# Substitutions in a minibinder against an Acinetobacter META domain-containing protein

The target, a META domain-containing protein from Acinetobacter: MAACQSTPQPNNHKGQVKPTHRVQTPVVKKKVSPDGVQDIDWQITQINGHKAKFFNQWPTLSLNSTVKTVTGHTGCNRVFGRYTFDFSQKKLDMEVNAGHSSCDGALAQEAELVDSLQRIKRFQLVGNTLYLLDQSGQRLIQAEKK

The starting design, a 73-residue minibinder: MSKEELLEELLKLLSKKDKKSFYEFRKRLKKNKKDFIEVLGEKEFKKFEKEYKSGRMSPRAAMIYLIRKLRAK

Computed backbone of the complex, before any changes:
Amino acid sequence: MAACQSTPQPNNHKGQVKPTHRVQTPVVKKKVSPDGVQDIDWQITQINGHKAKFFNQWPTLSLNSTVKTVTGHTGCNRVFGRYTFDFSQKKLDMEVNAGHSSCDGALAQEAELVDSLQRIKRFQLVGNTLYLLDQSGQRLIQAEKK
Amino acid sequence: MSKEELLEELLKLLSKKDKKSFYEFRKRLKKNKKDFIEVLGEKEFKKFEKEYKSGRMSPRAAMIYLIRKLRAK
């Protein structure tokens, strides 16, 4: 996370700061998948039946259908990996890792989330709520559309 | 116990998914504390231990955390 700030400095005539020059990559238009699952920023609200907790941020998950990568956050560390997705069969499978920073109080949630993500085999979408399920159909993760 | 032996035991216990295996995990954690410290380092193990003993971390979550950290070593 550390070194990259993508924020442009607004030029309010403050005459102060050399722009850090990260603003001028062309903006890629956000892809919108018709399936209602991919390319959506999900806030994780439950992990294994327990309410998600805020630490440095809320835990999140997003599936990038262009490059087939999963990204997210445990509340402490970033989550990253790859996934496979089959909308017609309601299948989702992913292989993820997370960073290794230690955040006081967040270890349990991170452990449960990383384990749950690796056990997902299916999904259900009900309105704006996404349920991610293991092979037996047990709900591992519940997420709301941000 | 070596890193590999600790990993084998944790994976075996995790696969059982019953109250007996969770009880055995707690006993093993206590018995092999020195081994976990040697592999993970005292600072990292003590942070884990604090959160586990506080009741915020289930035995399942604890085993998963330790497996991940052992594999990273």
């Amino acid at each position: 996370m550390a070194a990259c700030q993508s924020t442009p400095q607004p030029n309010n005539h403050k005459g102060q700061v050399k722009p850090t020059h990260r603003v001028q990559t062309p903006v890629v238009k956000k892809k919108v998948s018709p399936d209602g699952v991919q390319d959506i920023d999900w806030q994780i609200t439950q992990i294994n039946g327990h309410k998600a907790k805020f630490f440095n941020q809320w835990p999140t998950l997003s599936l990038n259908s262009t490059v087939k990568t999963v990204t997210g956050h445990t509340g402490c560390n970033r989550v990253f990996g790859r996934y496979t997705f089959d909308f017609s069969q309601k299948k989702l499978d992913m292989e993820v890792n997370a960073g290794h920073s230690s955040c006081d109080g967040a270890l349990a949630q991170e452990a449960e989330l990383v384990d749950s993500l690796q056990r997902i085999k299916r999904f259900q979408l009900v309105g704006n709520t996404l349920y991610l399920l293991d092979q037996s159909g047990q709900r591992l993760i519940q997420a709301e559309k941000k | 116990m070596s890193k590999e032996e600790l990993l084998e035991e944790l994976l075996k216990l995790l696969s059982k998914k019953d109250k007996k295996s969770f009880y055995e995990f707690r006993k093993r954690l206590k018995k092999n504390k020195k081994d976990f410290i040697e592999v993970l380092g005292e600072k990292e193990f003590k942070k884990f231990e604090k959160e586990y003993k506080s009741g915020r971390m289930s035995p399942r979550a604890a085993m998963i955390y330790l497996i991940r950290k052992l594999r990273a070593k």

The site ran from a target strand at Asn97 and Ala98, through a loop ending at Gly105, into a helix bearing Leu107 and the acidic Glu110, Glu112 and Asp115. The binder faced it with its fourth and fifth helices and the loop between them. Every structure and binding effect here was computed, and none was measured.

## Step 1: E51K, M57A and I64Q

Binder Glu51 hydrogen-bonded to the backbone of target Gly105, Leu107 and Ala108. Binder Met57 rested on target Leu107 and Ala108, and binder Ile64 on target Asp115.

The predicted call was that binding went sharply down. The model could not place this variant reliably. Reversing a charge and giving up hydrophobic surface could each have contributed.

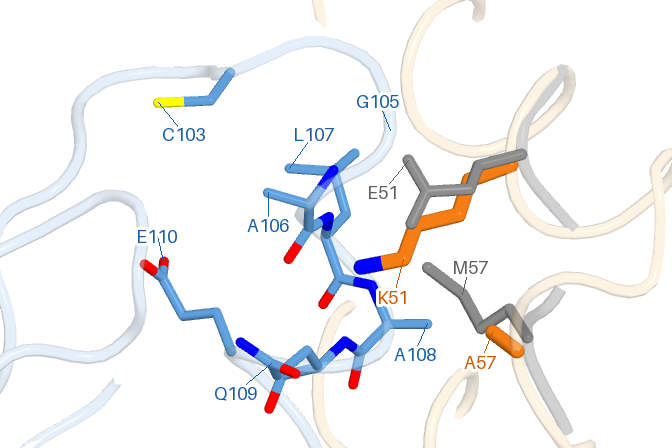
E51K and M57A overlaid on the earlier pose near target Gly105, Leu107 and Ala108, with old side chains gray, new ones orange and target residues blue. Each close-up shows one of several predicted models, with close polar atoms joined by dashes; only those that persist from model to model count as bonds in the text.

## Step 2: R56F and Y65L

Binder Arg56 only grazed target Gly105 and Ala108, while binder Tyr65 lay against target Leu107.

With these substitutions in the binder, predicted affinity fell, and the pose became uncertain. Leucine may have covered Leu107 less well than an aromatic ring, though R56F could also have been responsible.

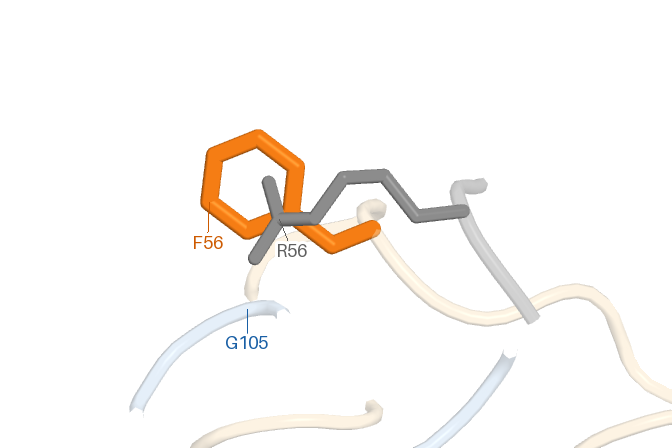
R56F beside target Gly105.

## Step 3: A61E, I64V and K69F

Binder Ala61 and Ile64 sat against target Glu112 and Asp115, respectively, and binder Lys69 hydrogen-bonded to target His100.

The working design remained the better predicted binder. No dependable pose emerged, but glutamate would have faced another acid, and phenylalanine could not supply lysine's hydrogen bonds.

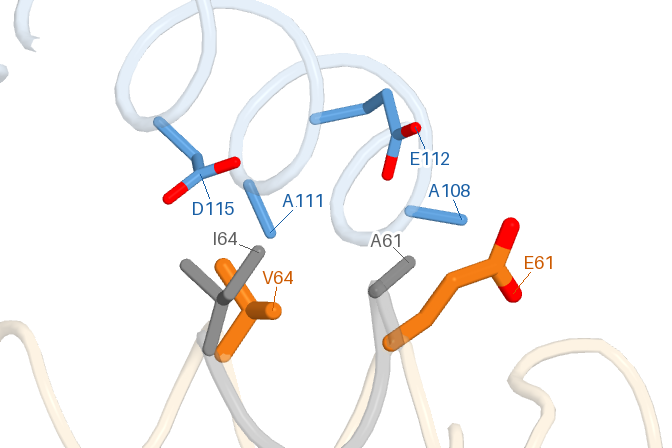
A61E and I64V near target Ala108, Ala111, Glu112 and Asp115.

## Step 4: S58D, A61Q and R68K

Binder Ser58 hydrogen-bonded to target Glu112, which binder Ala61 also touched. Binder Arg68 formed a salt bridge with target Glu110 and leaned on Val114.

The model flagged affinity as far lower and left the binding geometry unresolved. Aspartate may have repelled Glu112, glutamine may have crowded it, or lysine may have lacked arginine's reach.

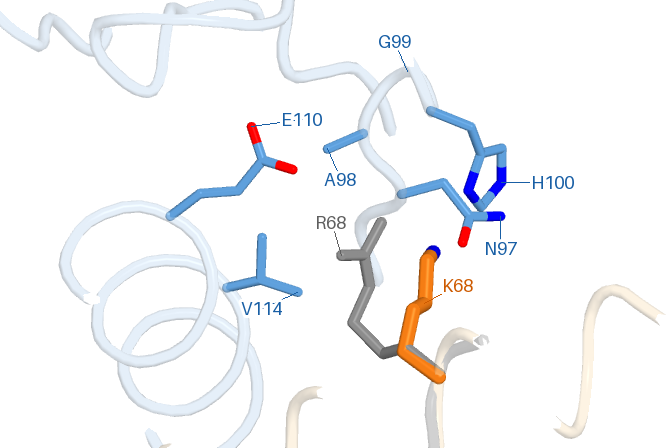
R68K overlaid on the earlier pose near target Ala98, Gly99, Glu110 and Val114.

## Step 5: E51F, A61E and I64R

Binder Glu51 held the target backbone around Leu107, while binder Ala61 and Ile64 touched target Glu112 and Asp115.

Introducing the trio greatly lowered predicted binding, with no trustworthy pose. Arginine might have paired with Asp115, but any benefit was presumably outweighed by losing Glu51's hydrogen bonds or putting an acid beside Glu112.

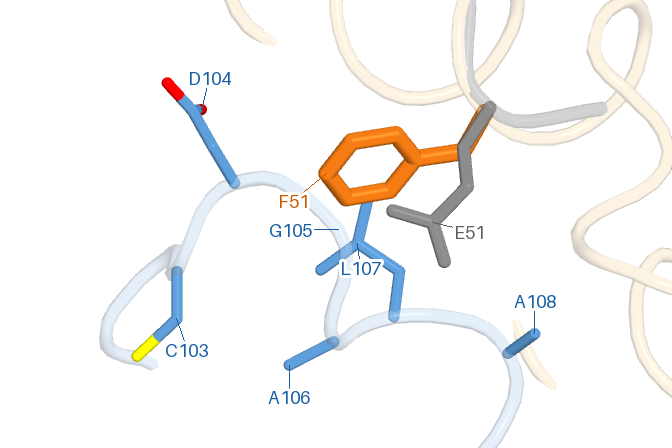
E51F overlaid on the earlier pose near target Gly105 through Ala108.

## Step 6: R56K, R60F and A61R

Binder Arg56 brushed target Gly105 and Ala108, and binder Ala61 met target Glu112. Binder Arg60 paired with target Asp115, close to the like charge of target Arg119.

Our model estimated that binding was greatly diminished, and it could not settle on a pose. Phenylalanine removed the charge for that salt bridge, and arginine may have been too bulky at 61 despite its complementary charge.

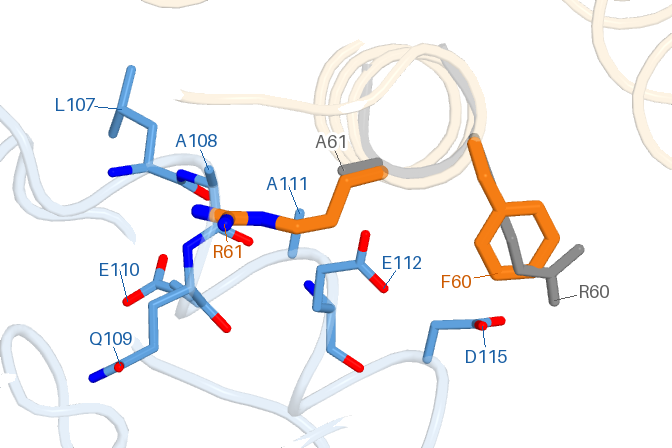
A61R and R60F overlaid on the earlier pose near target Ala108, Glu112 and Asp115.

## Step 7: K30G and R60K

Binder Lys30, in the second helix, had no lasting target contact. Binder Arg60 bridged to target Asp115 near Arg119.

Here the predicted call was that binding went up, and this became the working design. Lys60 kept both the salt bridge and its nearness to Arg119, Gly30 stayed off the target, and binder Ser58 lost its hydrogen bond to target Glu112. These contacts did not explain the gain.

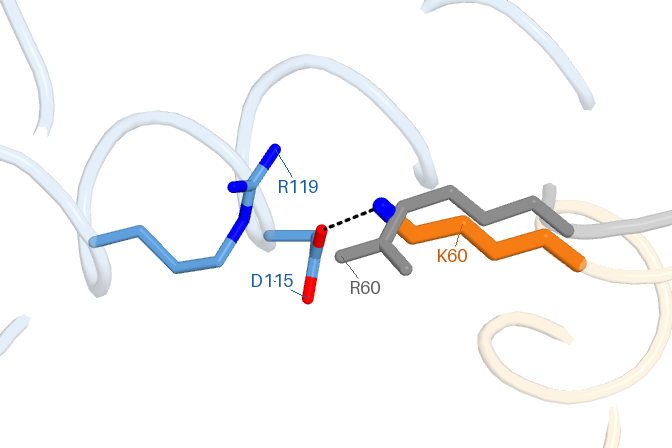
R60K beside target Asp115 and Arg119.

## Step 8: L13N

Binder Leu13, in the first helix, made no persistent contact with the target.

With asparagine there, predicted affinity fell steeply and the pose was unreliable. Leucine may have supported the binder's own fold, a job poorly suited to a polar residue that seldom favors helices.

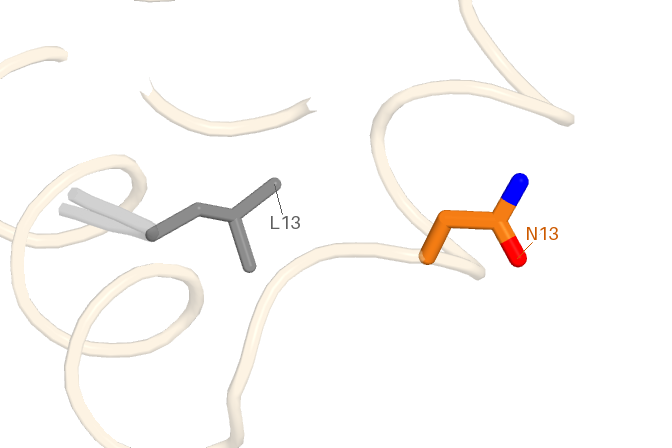
L13N overlaid on the earlier pose, with no target residue close enough to draw.

## Step 9: E51Q and R68L

Binder Glu51 still held the target backbone around Leu107. Binder Arg68 now hydrogen-bonded to the backbone of target Ala98 and Gly99 while pairing with Glu110.

The working design was by far the better predicted binder. The variant had no convincing placement, plausibly because both substitutions removed a charge used at the interface.

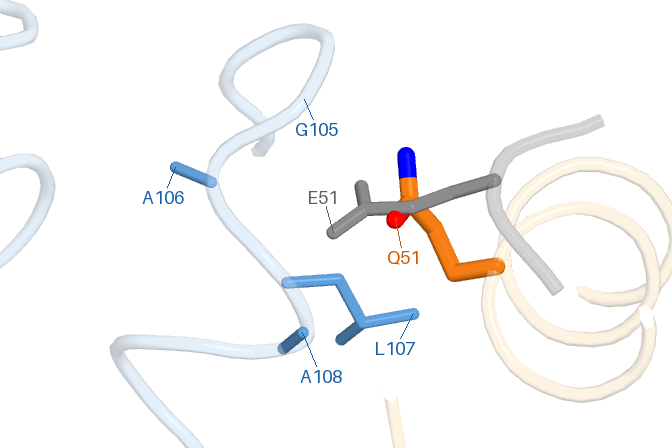
E51Q beside target Gly105 through Ala108.

## Step 10: R26M, K47L and A61S

Binder Arg26 had no stable target contact, binder Lys47 skimmed target Ser102, Asp104 and Leu107, and binder Ala61 touched target Glu112.

The model flagged affinity as higher, so all three were carried forward. Leu47 settled against Ser102 and Asp104, and Ser61 added a hydrogen bond to Glu112. Binder Lys50 gained packing and a salt bridge with Asp104, while Met26 stayed off the target. A closer fit along the target loop probably helped, though no substitution was tested alone.

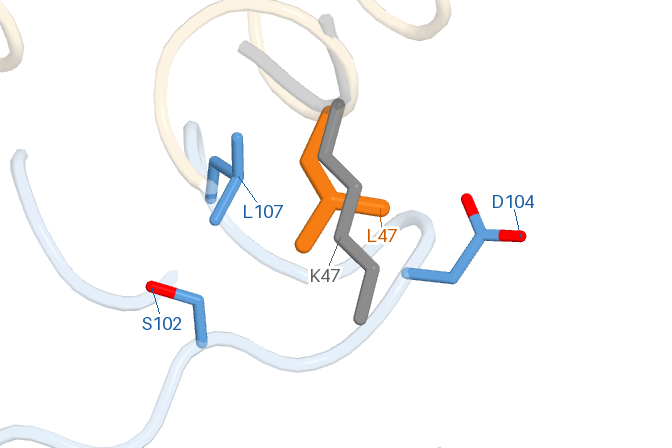
K47L beside target Ser102, Asp104 and Leu107.

## Step 11: M63L

Binder Met63 belonged to the fifth helix but did not consistently touch the target.

Introducing leucine raised predicted binding, and the variant became the working design. Leu63 also stayed off the target, yet binder Lys69 gained a hydrogen bond to target Ser102 while binder Ser61 lost its bond to target Glu112. Leucine may have adjusted how the helix sat.

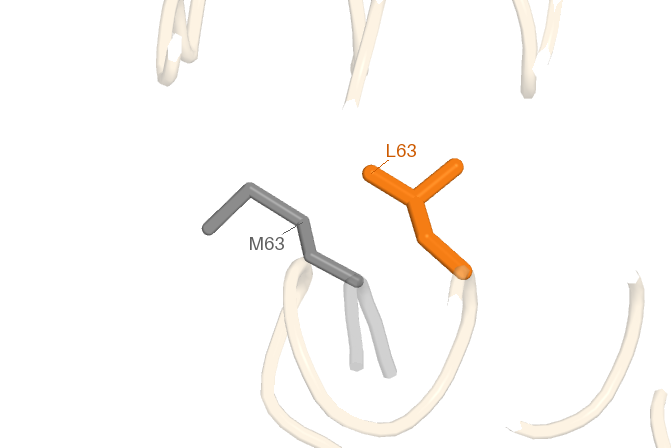
M63L, with no target residue near enough to draw.

## Step 12: N32L

Binder Asn32 lay in a loop, without steady target contact.

Our model estimated that binding was diminished. Leu32 made no lasting contact either. Binder Ser61 regained its bond to target Glu112 and binder Tyr65 touched target Ala111, but binder Lys50 lost its packing on target Asp104, and binder Lys69 its bond to target Ser102. The contacts with the target loop may have mattered more.

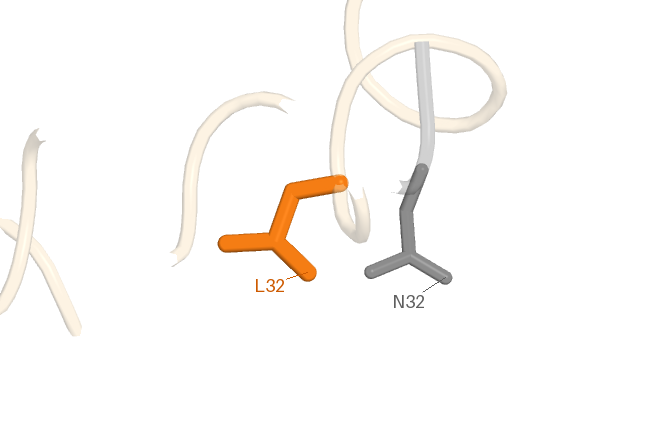
N32L, with the old binder overlaid on the new pose and no target residue within drawing distance.

## Step 13: E51Q

Binder Glu51 now hydrogen-bonded to the target backbone from Gly105 through Ala108, where the helix began.

The predicted call was a steep drop in binding, with no credible pose. Glutamine kept the length but removed the charge. A helix's first turn exposes backbone NH groups and carries a partial positive charge, so glutamate had probably been capping it.

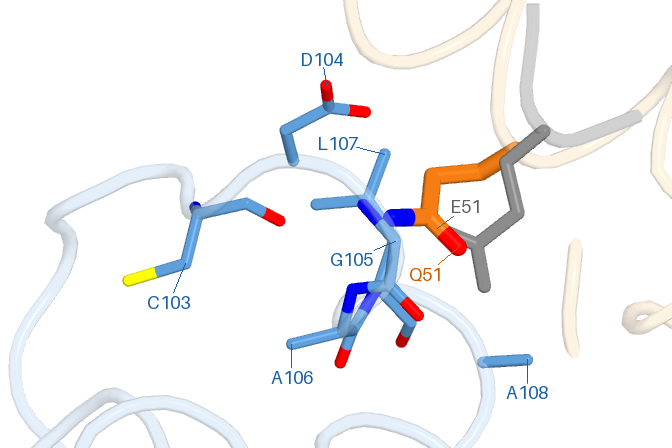
E51Q overlaid on the earlier pose near target Cys103 through Ala108.

## Step 14: S58N and K60F

Binder Ser58 by now scarcely reached target Glu112, and binder Lys60 paired with target Asp115.

With this pair in the binder, predicted affinity fell. Asn58 remained marginal, while Phe60 lay against Glu112. That packing, and the removal of a positive charge near target Arg119, apparently did not repay the lost salt bridge.

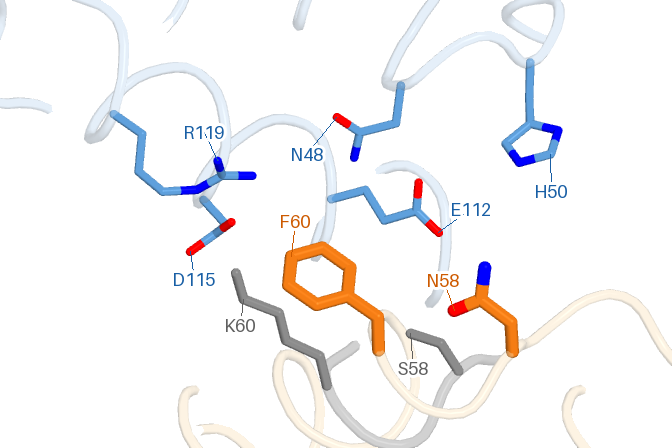
K60F and S58N near target Glu112, Asp115 and Arg119.

## Step 15: E51Y, Y65F and A72N

Binder Glu51 bonded to the start of the target helix. Binder Tyr65 hydrogen-bonded to target Ser102 and covered Leu107, and binder Ala72 touched target His100.

The working design was predicted to bind far better than this variant, whose placement was uncertain. Losing glutamate's charge could have sufficed, leaving the costs of Y65F and A72N unknown.

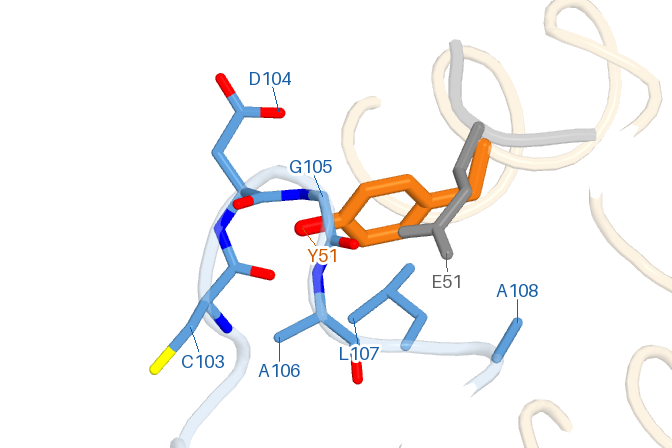
E51Y overlaid on the earlier pose near target Cys103 through Ala108.

## Step 16: E51D

Binder Glu51 reached the backbone of target Gly105 through Ala108 and also packed against Gly105 and Leu107.

The model flagged affinity as much lower and offered no firm pose. Aspartate kept the charge but was one carbon shorter, which suggested that reach mattered as well.

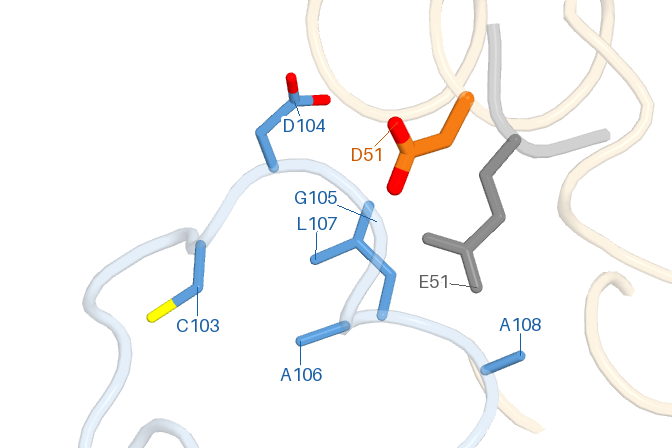
E51D beside target Cys103 through Ala108.

## Step 17: L47F and K69R

Binder Leu47 rested on target Ser102 and Asp104. Binder Lys69 hydrogen-bonded to target Ser102 and the His100 backbone.

Introducing the pair sharply lowered predicted binding and left the pose in doubt. Each substitution kept the general chemistry but added bulk, so either may have crowded the target loop.

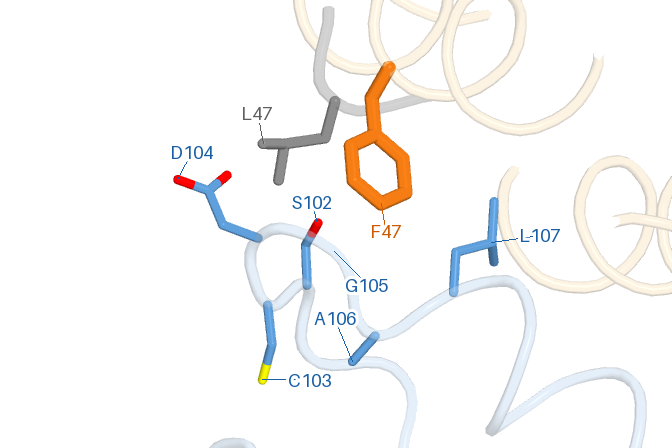
L47F near target Ser102, Asp104 and Leu107.

## Step 18: S61D and K69A

Binder Ser61 nestled against target Ala108 and Glu112, while binder Lys69 bonded to target His100 and Ser102.

Our model estimated a large loss of binding, without a reliable pose. Aspartate may have repelled Glu112, and alanine could not replace lysine's hydrogen bonds.

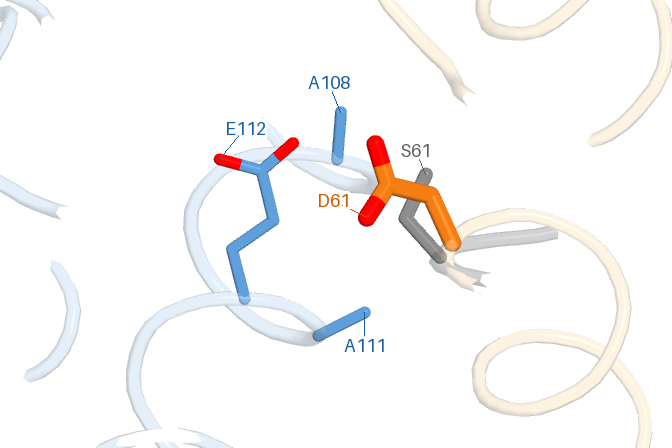
S61D overlaid on the earlier pose near target Ala108, Ala111 and Glu112.

## The final design

The best design came from step 11 and carried R26M, K30G, K47L, R60K, A61S and M63L. It was predicted to bind far better than the start, with a confidently modelled interface.

Its sequence: MSKEELLEELLKLLSKKDKKSFYEFMKRLGKNKKDFIEVLGEKEFKLFEKEYKSGRMSPKSALIYLIRKLRAK

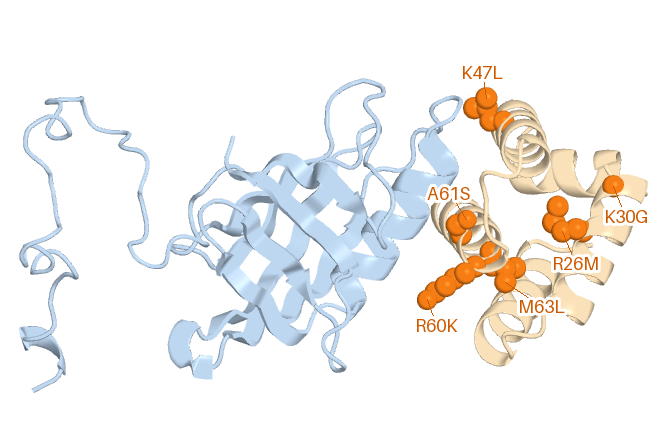
The final complex, with the target pale blue, the binder pale orange and side chains that differ from the start as orange spheres.

## What this target wanted from a binder

Above all, the predictions favored glutamate at binder position 51, against the start of the target helix. Neither glutamine nor aspartate could stand in for it.

They also favored positive binder residues facing target acids: Lys50 at Asp104, Lys60 at Asp115 and Arg68 at Glu110. Along the target loop, binder Leu47 and Ala72 supplied packing, and Tyr65 and Lys69 supplied hydrogen bonds. Binder Met57 and Tyr65 covered target Leu107, binder Ile64 met target Ala111 and Asp115, and a small serine fitted at binder position 61. Most of these preferences were less certain, because they rested on modelled contacts or combined substitutions.

On that evidence, the things to avoid were acids or bulk facing target Glu112, phenylalanine at binder position 60, and extra bulk against the target loop. Binder positions away from the target also counted, with the predictions favoring Leu13 over asparagine, Asn32 over leucine and Leu63 over methionine.